# Side-chain changes in a nanobody against a Kluyveromyces TPR protein

The target was the TPR repeat-containing protein associated with Hsp90, from Kluyveromyces.

Target sequence: MNKFEEFKAKGNNCFKQGQYNEAVECYKEAIKQDPTNPVGYSNCAMALIKLDNFDSASQMCKRGLFYVNDTNDANKKIAEKLKWRLDVCTENMKDGLIPVEIFEVDKLPEQYRDL

Starting nanobody, numbered sequentially along the chain: QVQLVESGGGLVQAGDSLRLSCAASGRDISRYPMGWFRQALGKEREFVAVIGGIDLIAYYTDSVKGRFTISRDNAKNTVYLQMNSLKPEDTAVYYCARGYGTSLRFYPEEYNYAYWGQGTQVTVSS

Here is the predicted structure of the unmutated complex.
Amino acid sequence: MNKFEEFKAKGNNCFKQGQYNEAVECYKEAIKQDPTNPVGYSNCAMALIKLDNFDSASQMCKRGLFYVNDTNDANKKIAEKLKWRLDVCTENMKDGLIPVEIFEVDKLPEQYRDL
Amino acid sequence: QVQLVESGGGLVQAGDSLRLSCAASGRDISRYPMGWFRQALGKEREFVAVIGGIDLIAYYTDSVKGRFTISRDNAKNTVYLQMNSLKPEDTAVYYCARGYGTSLRFYPEEYNYAYWGQGTQVTVSS
């Protein structure tokens, strides 16, 4: 298991235990090991959402989206997670009338074992 | 802030029906996905069903398809779970939850839900 996967796994374990501050630190370490891998940003953003830190979570989403490309299905899935989490941040930070974006809804979305 | 209160649980026999209710207060839930999760003794909480806000599209875990129906009454700010043909393996505490965002994407993962009720016990005897 490479260093990115080690820190991501540690972060996921913290996240499952409700230790969201610790999860953020682990995901930041994962990002340091592979700074162009959008999965680290996506997982970090979710932990920050759990902490109600929507400003920092939105920044992580935007950073992750910078590294995402649409060349394969895995990249499309990560892009969808980042966009969804960014919309969550926007909705929780907005003050006023902002249209809610409705993403495509499928009957049987892929199983999500990763954050 | 949203407060969710489940009701309608109880002790029933296999083959019976129950209807659970989840009443929301504090804020309008009409545009948010609303889900039901359940936790059996000694098990992790698992996804049961979700219903979207505006489009009312519903998804179910495989073990309840055809037996359970999720619905909502936005005028009452309430979500329902109609449980038919109950089995002993349906025994659990049932929790209602409201999603973080308005999209149904990633609905099976409990971490994507922001508000949770306290749960209502459903016990199905053989």
């Amino acid at each position: 298991m490479n260093k990115f996967e080690e820190f991501k796994a540690k972060g996921n374990n913290c996240f499952k235990q409700g230790q969201y501050n610790e999860a953020v630190e682990c995901y930041k370490e994962a990002i340091k090991q592979d700074p162009t891998n959008p999965v680290g940003y996506s997982n970090c953003a979710m932990a920050l959402i759990k902490l109600d830190n929507f400003d920092s979570a939105s920044q992580m989403c935007k950073r992750g989206l910078f590294y995402v490309n649409d060349t394969n299905d895995a990249n499309k899935k990560i892009a969808e997670k980042l966009k969804w989490r960014l919309d969550v941040c926007t909705e929780n930070m907005k003050d006023g009338l902002i249209p809610v974006e409705i993403f495509e809804v499928d009957k049987l979305p892929e199983q999500y074992r990763d954050l | 802030q949203v407060q969710l209160v489940e009701s309608g649980g109880g002790l029933v026999q296999a083959g019976d029906s129950l209807r659970l209710s989840c009443a929301a207060s504090g804020r309008d839930i009409s545009r948010y996905p609303m889900g039901w999760f359940r936790q059996a003794l000694g098990k992790e909480r698992e996804f049961v069903a979700v219903i979207g806000g505006i489009d009312l599209i519903a998804y179910y875990t495989d073990s309840v398809k055809g037996r359970f129906t999720i619905s909502r009454d936005n005028a009452k700010n309430t979500v329902y779970l109609q449980m038919n043909s109950l089995k002993p393996e349906d025994t659990a505490v049932y929790y209602c939850a409201r999603g973080y965002g308005t999209s149904l994407r990633f609905y099976p993962e409990e971490y994507n839900y922001a508000y949770w009720g306290q749960g209502t016990q459903v016990t199905v005897s053989s």

All structures and binding outcomes described here were predicted by computer rather than measured.

## Round 1: E109Y

The starting nanobody served as the first reference. E109Y put an aromatic ring in place of Glu109, a residue of the binder's CDR3 loop with no consistent target contact. The modelled interaction got weaker. The variant had no reliable binding pose, so its contacts could not explain the loss.

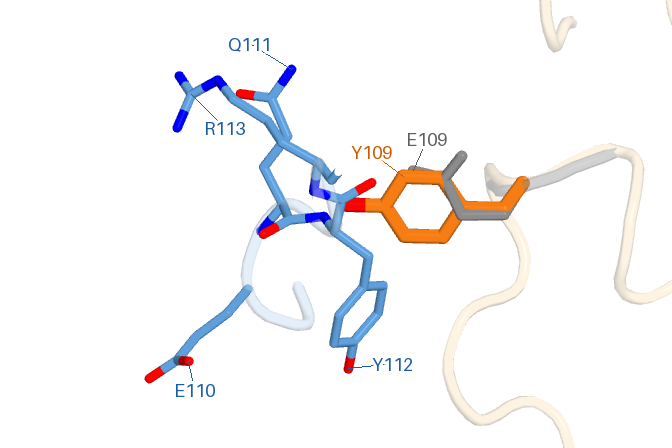
E109Y laid onto the reference pose, with the old side chain in gray, the new one in orange and target residues Glu110, Gln111, Tyr112 and Arg113 in blue. Dashes in these pictures mark polar contacts in a single prediction; the discussion ignores those that don't recur across predictions.

## Round 2: R31Y

R31Y exchanged a positive charge for a ring in CDR1, where Arg31 made no lasting contact with the target. The variant was predicted to bind more weakly. Its placement on the target was uncertain, and the cause remained unclear.

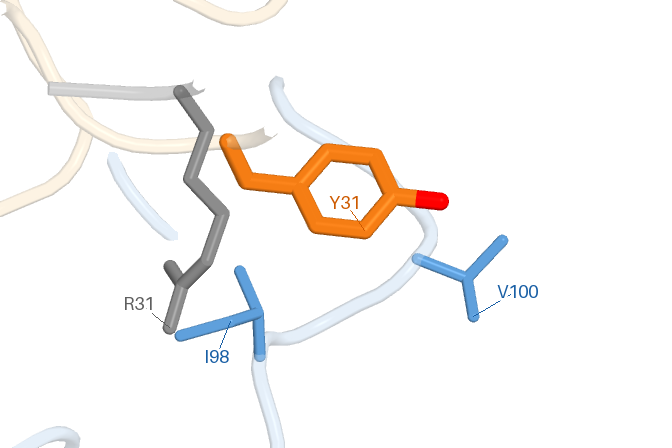
R31Y, shown with target residues Ile98 and Val100.

## Round 3: G101T and L104V

G101T and L104V introduced two beta-branched residues into CDR3. Gly101 had grazed target Trp84 and Val88, while Leu104 had no regular partner. The pair weakened the modelled interaction, and no dependable pose emerged. Branching close to the backbone may have restricted the loop's shape, but neither change could be blamed individually.

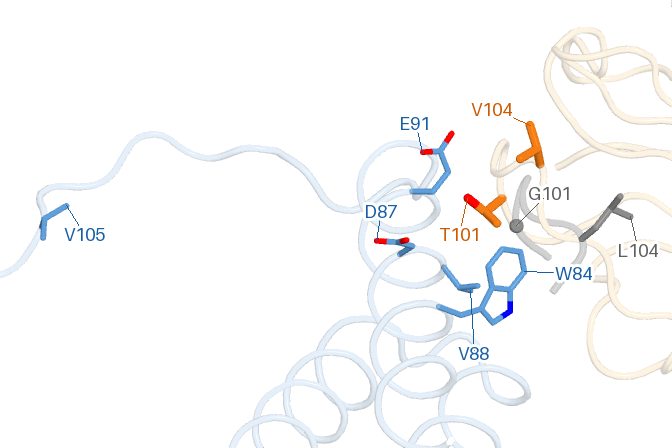
G101T and L104V, shown with target residues Trp84, Asp87, Val88, Glu91 and Val105.

## Round 4: F106Y

F106Y added a hydroxyl to Phe106 in CDR3, whose ring rested against target Glu80, Lys81 and Trp84. Predicted binding was weaker, and the variant could not be placed with confidence. A hydroxyl entering an interface generally needs a hydrogen-bond partner, and this version of the loop may not have positioned it near one.

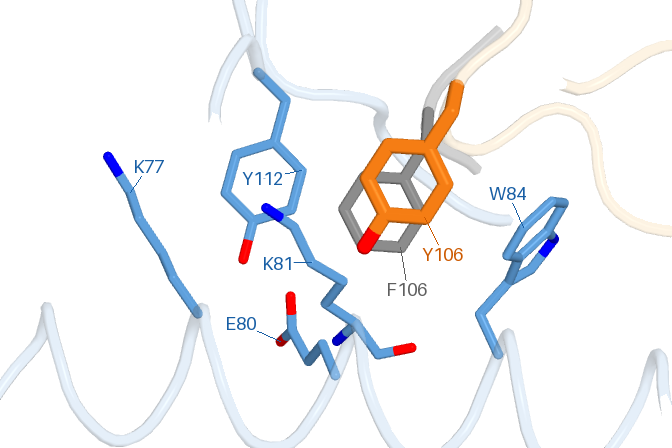
F106Y, shown with target residues Lys77, Glu80, Lys81, Trp84 and Tyr112.

## Round 5: E109F

E109F placed phenylalanine at the binder's Glu109, which lacked a stable target contact. The modelled interaction again got weaker, with no well-defined pose. Since both aromatic replacements fared poorly, the starting loop may have benefited from a charged, water-loving side chain here.

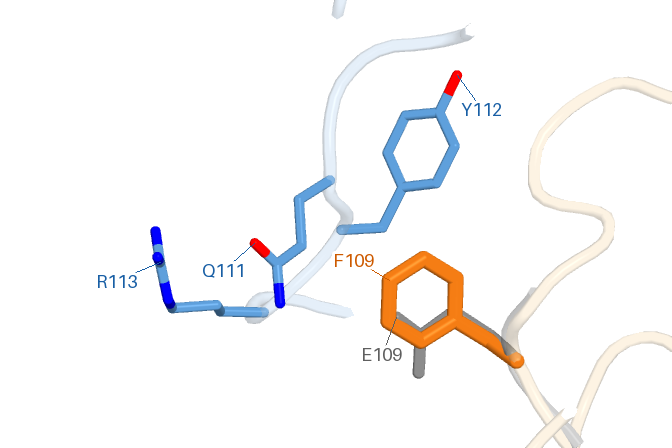
E109F laid onto the reference pose, with target residues Gln111, Tyr112 and Arg113.

## Round 6: S103D

S103D put a negative charge on CDR3 where Ser103 lightly touched target Trp84. This design was predicted to bind more weakly, leaving the starting nanobody as the reference. No trustworthy pose was available, but repulsion from acidic target residues near Trp84, such as Asp87, was a plausible cause.

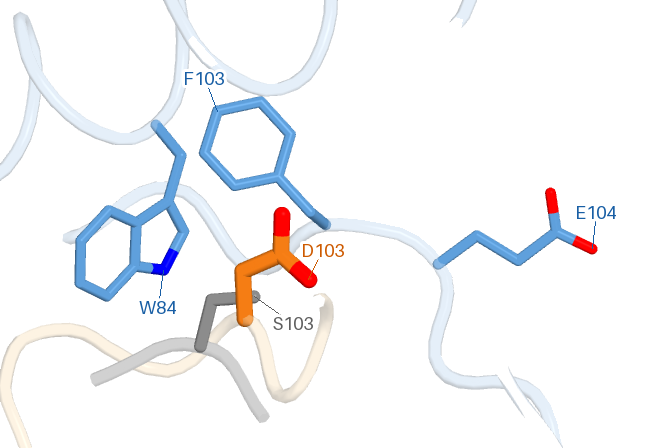
S103D laid onto the reference pose, with target residues Trp84, Phe103 and Glu104.

## Round 7: P108E

P108E replaced the rigid Pro108 of CDR3, which had no persistent target contact, with a flexible acidic residue. The modelled interaction got much stronger, and the variant became the reference.

Glu108 found no steady partner either, but the pose shifted. Binder Thr102 gained a backbone hydrogen bond to target Glu91, and binder Arg105 came to lie against target Trp84. The benefit therefore seemed indirect. Proline restricts backbone rotation, and removing it may have let other parts of the loop settle onto the target's helices.

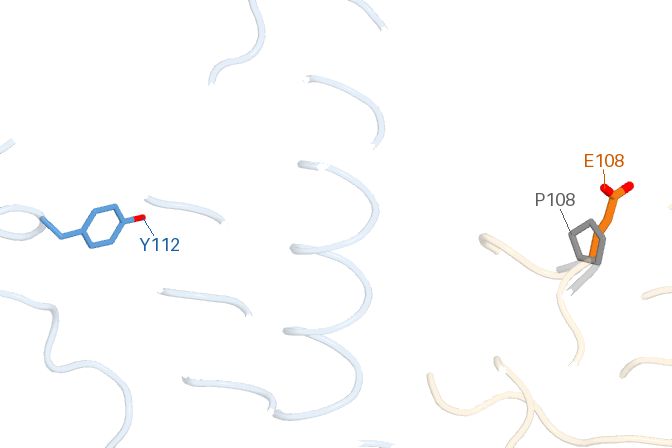
P108E, shown with target residue Tyr112.

## Round 8: S103R and R105G

Together, S103R and R105G moved an arginine two places along CDR3. Ser103 had only brushed target Trp84, whereas Arg105 had packed against that ring and formed a salt bridge with target Glu80. The variant was predicted to bind more tightly, and both changes were carried forward.

In a shifted pose, Arg103 packed against target Trp84, made a backbone hydrogen bond to it and formed a salt bridge with target Asp87. Gly105 kept only slight contact with the tryptophan, and binder Tyr100 lost its packing against target Met46. Arginine probably suited position 103 because its long side chain could lie along a ring while reaching an acid. Glycine's flexibility may also have helped, and the two effects were not separated.

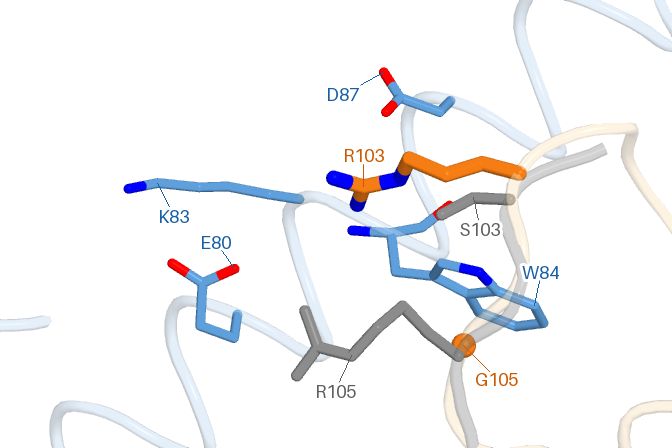
S103R and R105G, shown with target residues Glu80, Lys83, Trp84 and Asp87.

## Round 9: Y100R

Y100R substituted arginine for Tyr100 in CDR3. The tyrosine had nestled against target Ile49, Lys50, Phe54 and Val88, with a backbone hydrogen bond to target Asn92. The modelled interaction became far weaker, and no reliable pose remained. This largely nonpolar patch probably suited a broad ring much better than a positive charge, especially beside the target's Lys50.

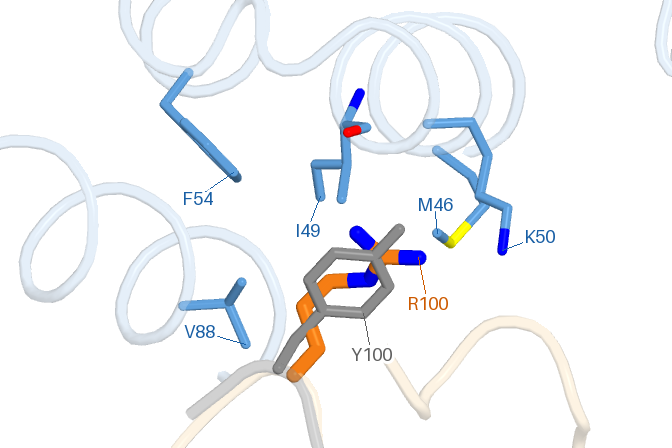
Y100R laid onto the reference pose, with target residues Met46, Ile49, Lys50, Phe54 and Val88.

## Round 10: Y111W

Y111W enlarged Tyr111, a CDR3 residue that packed against target Phe15 and Met46 and made a backbone hydrogen bond to target Lys50. Predicted binding weakened, so tyrosine was retained.

Trp111 kept both packing partners and also reached target Lys81, Trp84 and Arg85. However, the pose moved, and the backbone hydrogen bond to target Lys50 now came from binder Tyr113. The larger ring may have displaced the loop from a better fit, even while touching more of the target.

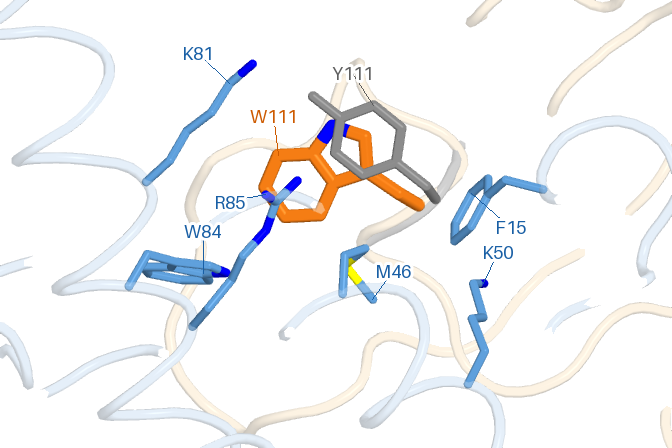
Y111W, with the old binder laid onto the new pose and target residues Phe15, Met46, Lys50, Lys81, Trp84 and Arg85 drawn.

## Round 11: G99L

G99L added a hydrophobic side chain at Gly99 in CDR3, which had made no sustained target contact. The modelled interaction got stronger, and this design became the reference.

Leu99 packed against target Trp84. Next to it, binder Tyr100 regained contact with target Met46 but lost its backbone hydrogen bond to target Asn92. Leucine probably filled unused space beside the tryptophan, burying enough nonpolar surface to outweigh the lost bond.

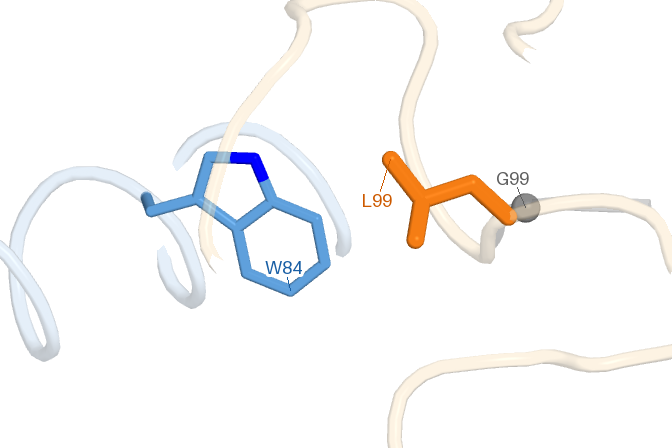
G99L, shown with target residue Trp84.

## Round 12: I54S

I54S put a small polar residue in place of Ile54 in CDR2, which had no regular target partner. Predicted binding stayed about the same, and the change was not kept. Ser54 did not engage the target either, suggesting that the position lay outside the interface.

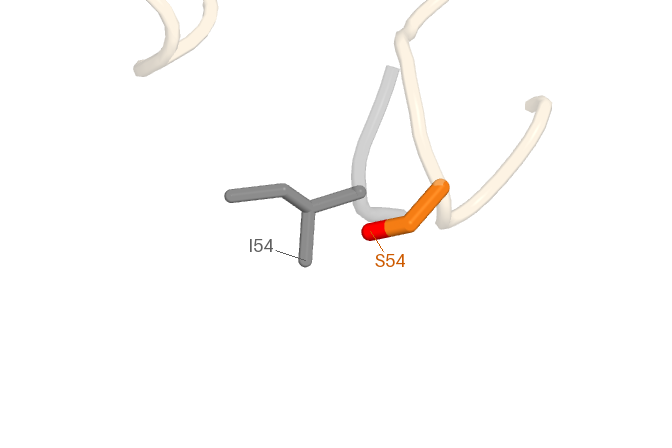
I54S, with no target residue close enough to be drawn.

## Round 13: L99F and F106Y

L99F and F106Y enlarged two CDR3 residues. Leu99 had leaned on target Trp84, and Phe106 on target Glu80, Lys81 and Trp84. The variant was predicted to bind far more weakly and had no clear pose. Crowding around the shared tryptophan was a possible cause, although this round alone could not divide the loss between the changes.

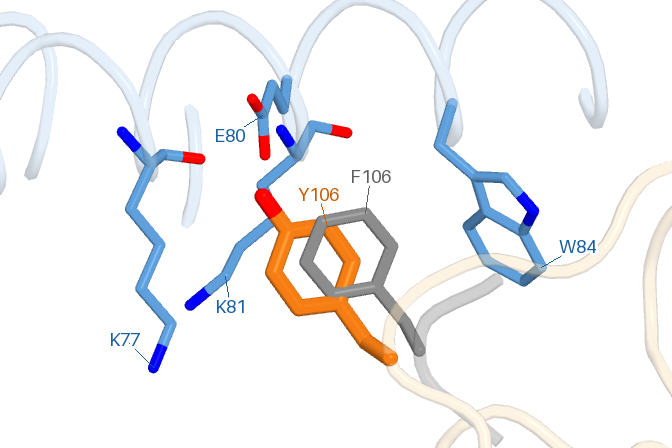
F106Y in the double variant, laid onto the reference pose, with target residues Lys77, Glu80, Lys81 and Trp84.

## Round 14: D28G and A58P

D28G in CDR1 and A58P in CDR2 altered two residues without consistent target contacts. The modelled interaction was essentially unchanged, and the reference stood. Neither new residue engaged the target. A hydrogen bond between binder Tyr32 and target Asp95 disappeared, apparently at little cost.

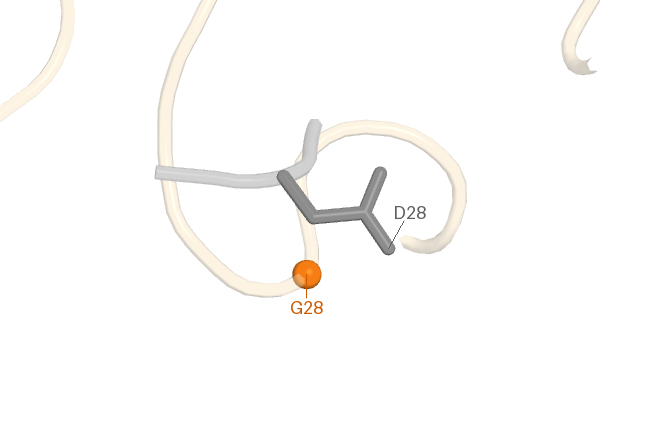
D28G in the double variant, with no target residue near enough to be drawn.

## Round 15: L104P

L104P introduced proline into CDR3 at Leu104, which by then skimmed target Trp84. Predicted binding was similar to that of the reference, and leucine was retained. Pro104 made the same glancing contact, while the bond from binder Tyr32 to target Asp95 was again lost. The leucine side chain seemed to contribute little.

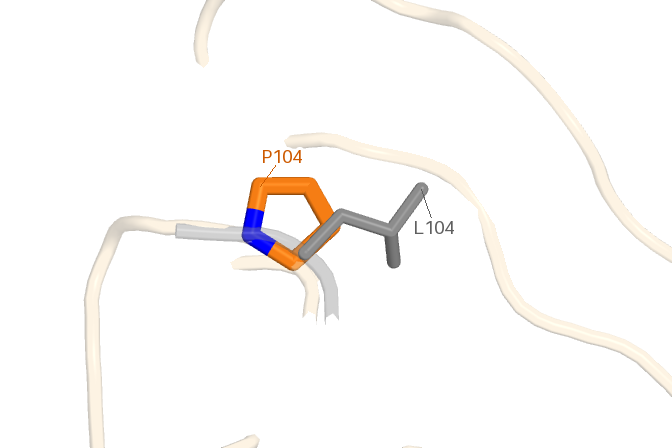
L104P, with no target residue within drawing distance.

## Round 16: D28G

D28G alone removed the acidic side chain of Asp28, a CDR1 residue with no lasting target contact. The modelled interaction held about level, and the change was not adopted. Gly28 also lacked a partner. The bond from binder Tyr32 to target Asp95 survived, so D28G by itself did not account for its loss in round 14.

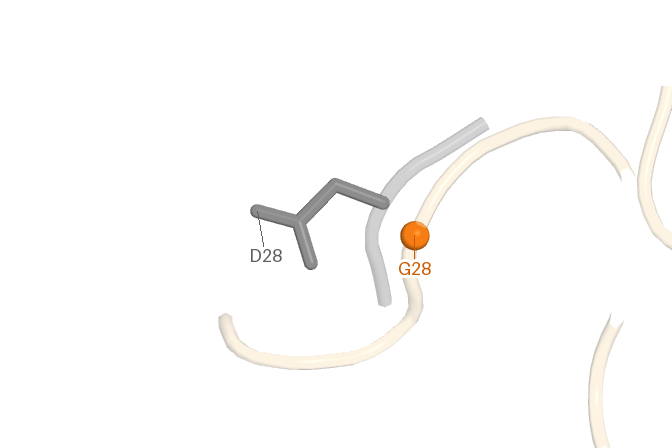
D28G alone, with no target residue close enough to be drawn.

## Round 17: Y113D

Y113D replaced Tyr113 of CDR3, which only just reached target Lys50, with a short acidic residue. The modelled interaction got much weaker, and the pose became uncertain. So light a contact did not explain so large a loss. The ring may have supported the loop's shape, or the new charge may have disturbed it.

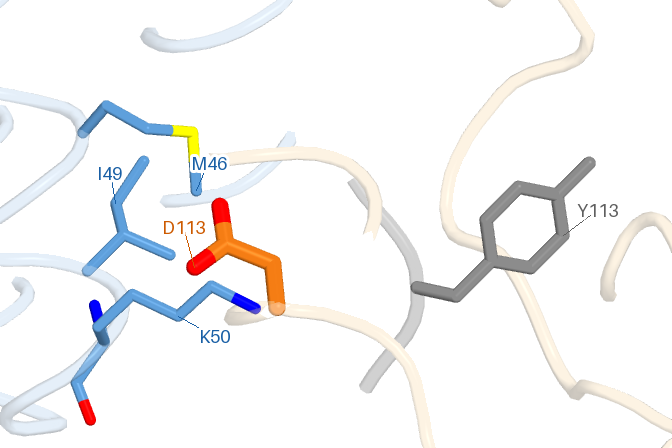
Y113D laid onto the reference pose, with target residues Met46, Ile49 and Lys50.

## Round 18: F106Y

F106Y was made alone in the current reference, where binder Phe106 still lay against target Glu80, Lys81 and Trp84. The variant was predicted to bind about as tightly, so phenylalanine stayed.

Tyr106 preserved the packing and added a hydrogen bond to the backbone of target Lys81, which perhaps only repaid the cost of taking the hydroxyl out of water. The contrast with round 4 suggested that tolerance for tyrosine depended on the surrounding loop. The result also implicated L99F, alone or combined with F106Y, in the large loss of round 13.

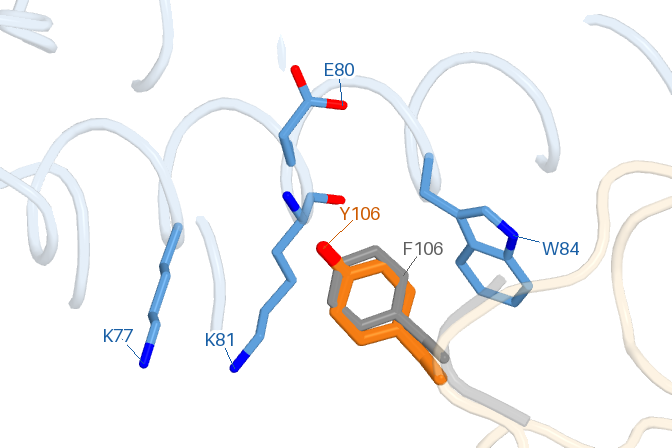
F106Y, shown with target residues Lys77, Glu80, Lys81 and Trp84.

## The final design: G99L, S103R, R105G and P108E

The best design was the reference established in round 11. It had a confidently modelled interface and was predicted to bind far more tightly than the starting nanobody.

Final sequence: QVQLVESGGGLVQAGDSLRLSCAASGRDISRYPMGWFRQALGKEREFVAVIGGIDLIAYYTDSVKGRFTISRDNAKNTVYLQMNSLKPEDTAVYYCARLYGTRLGFYEEEYNYAYWGQGTQVTVSS

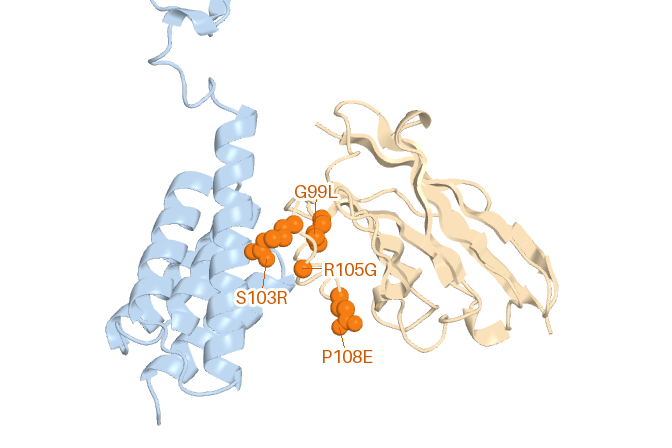
The whole final complex, with the target in pale blue, the binder in pale orange and the side chains that differ from the start as orange spheres.

## What the predictions favored

The predictions favored a binder whose CDR3 gathered around target Trp84, which was contacted by binder Leu99, Arg103, Phe106 and Asn112. Position 99 suited a medium-sized aliphatic side chain, and position 106 a phenylalanine or, in the final loop, a tyrosine. Position 103 suited a long, positive side chain that could reach target Asp87, although arginine was tested only alongside glycine at 105. Glutamate was strongly preferred to proline at 108, probably through its effect on loop shape.

Two binder tyrosines covered the neighboring surface: Tyr100 lay against target Met46, Ile49, Lys50 and Val88, and Tyr111 against target Phe15 and Met46. The binder's small, polar Thr102 hydrogen-bonded to target Glu91, though no alternative was tried there. The bond from binder Tyr32 to target Asp95 appeared dispensable, and the changes at binder positions 28, 54 and 58 offered no predicted gain.

The predictions argued most strongly against replacing binder Tyr100 with arginine or Tyr113 with aspartate, and against phenylalanine at 99, at least together with tyrosine at 106. They also disfavored tryptophan at 111 and, in the starting nanobody, aspartate at 103, tyrosine at 31, aromatic rings at 109 and the pairing of G101T with L104V.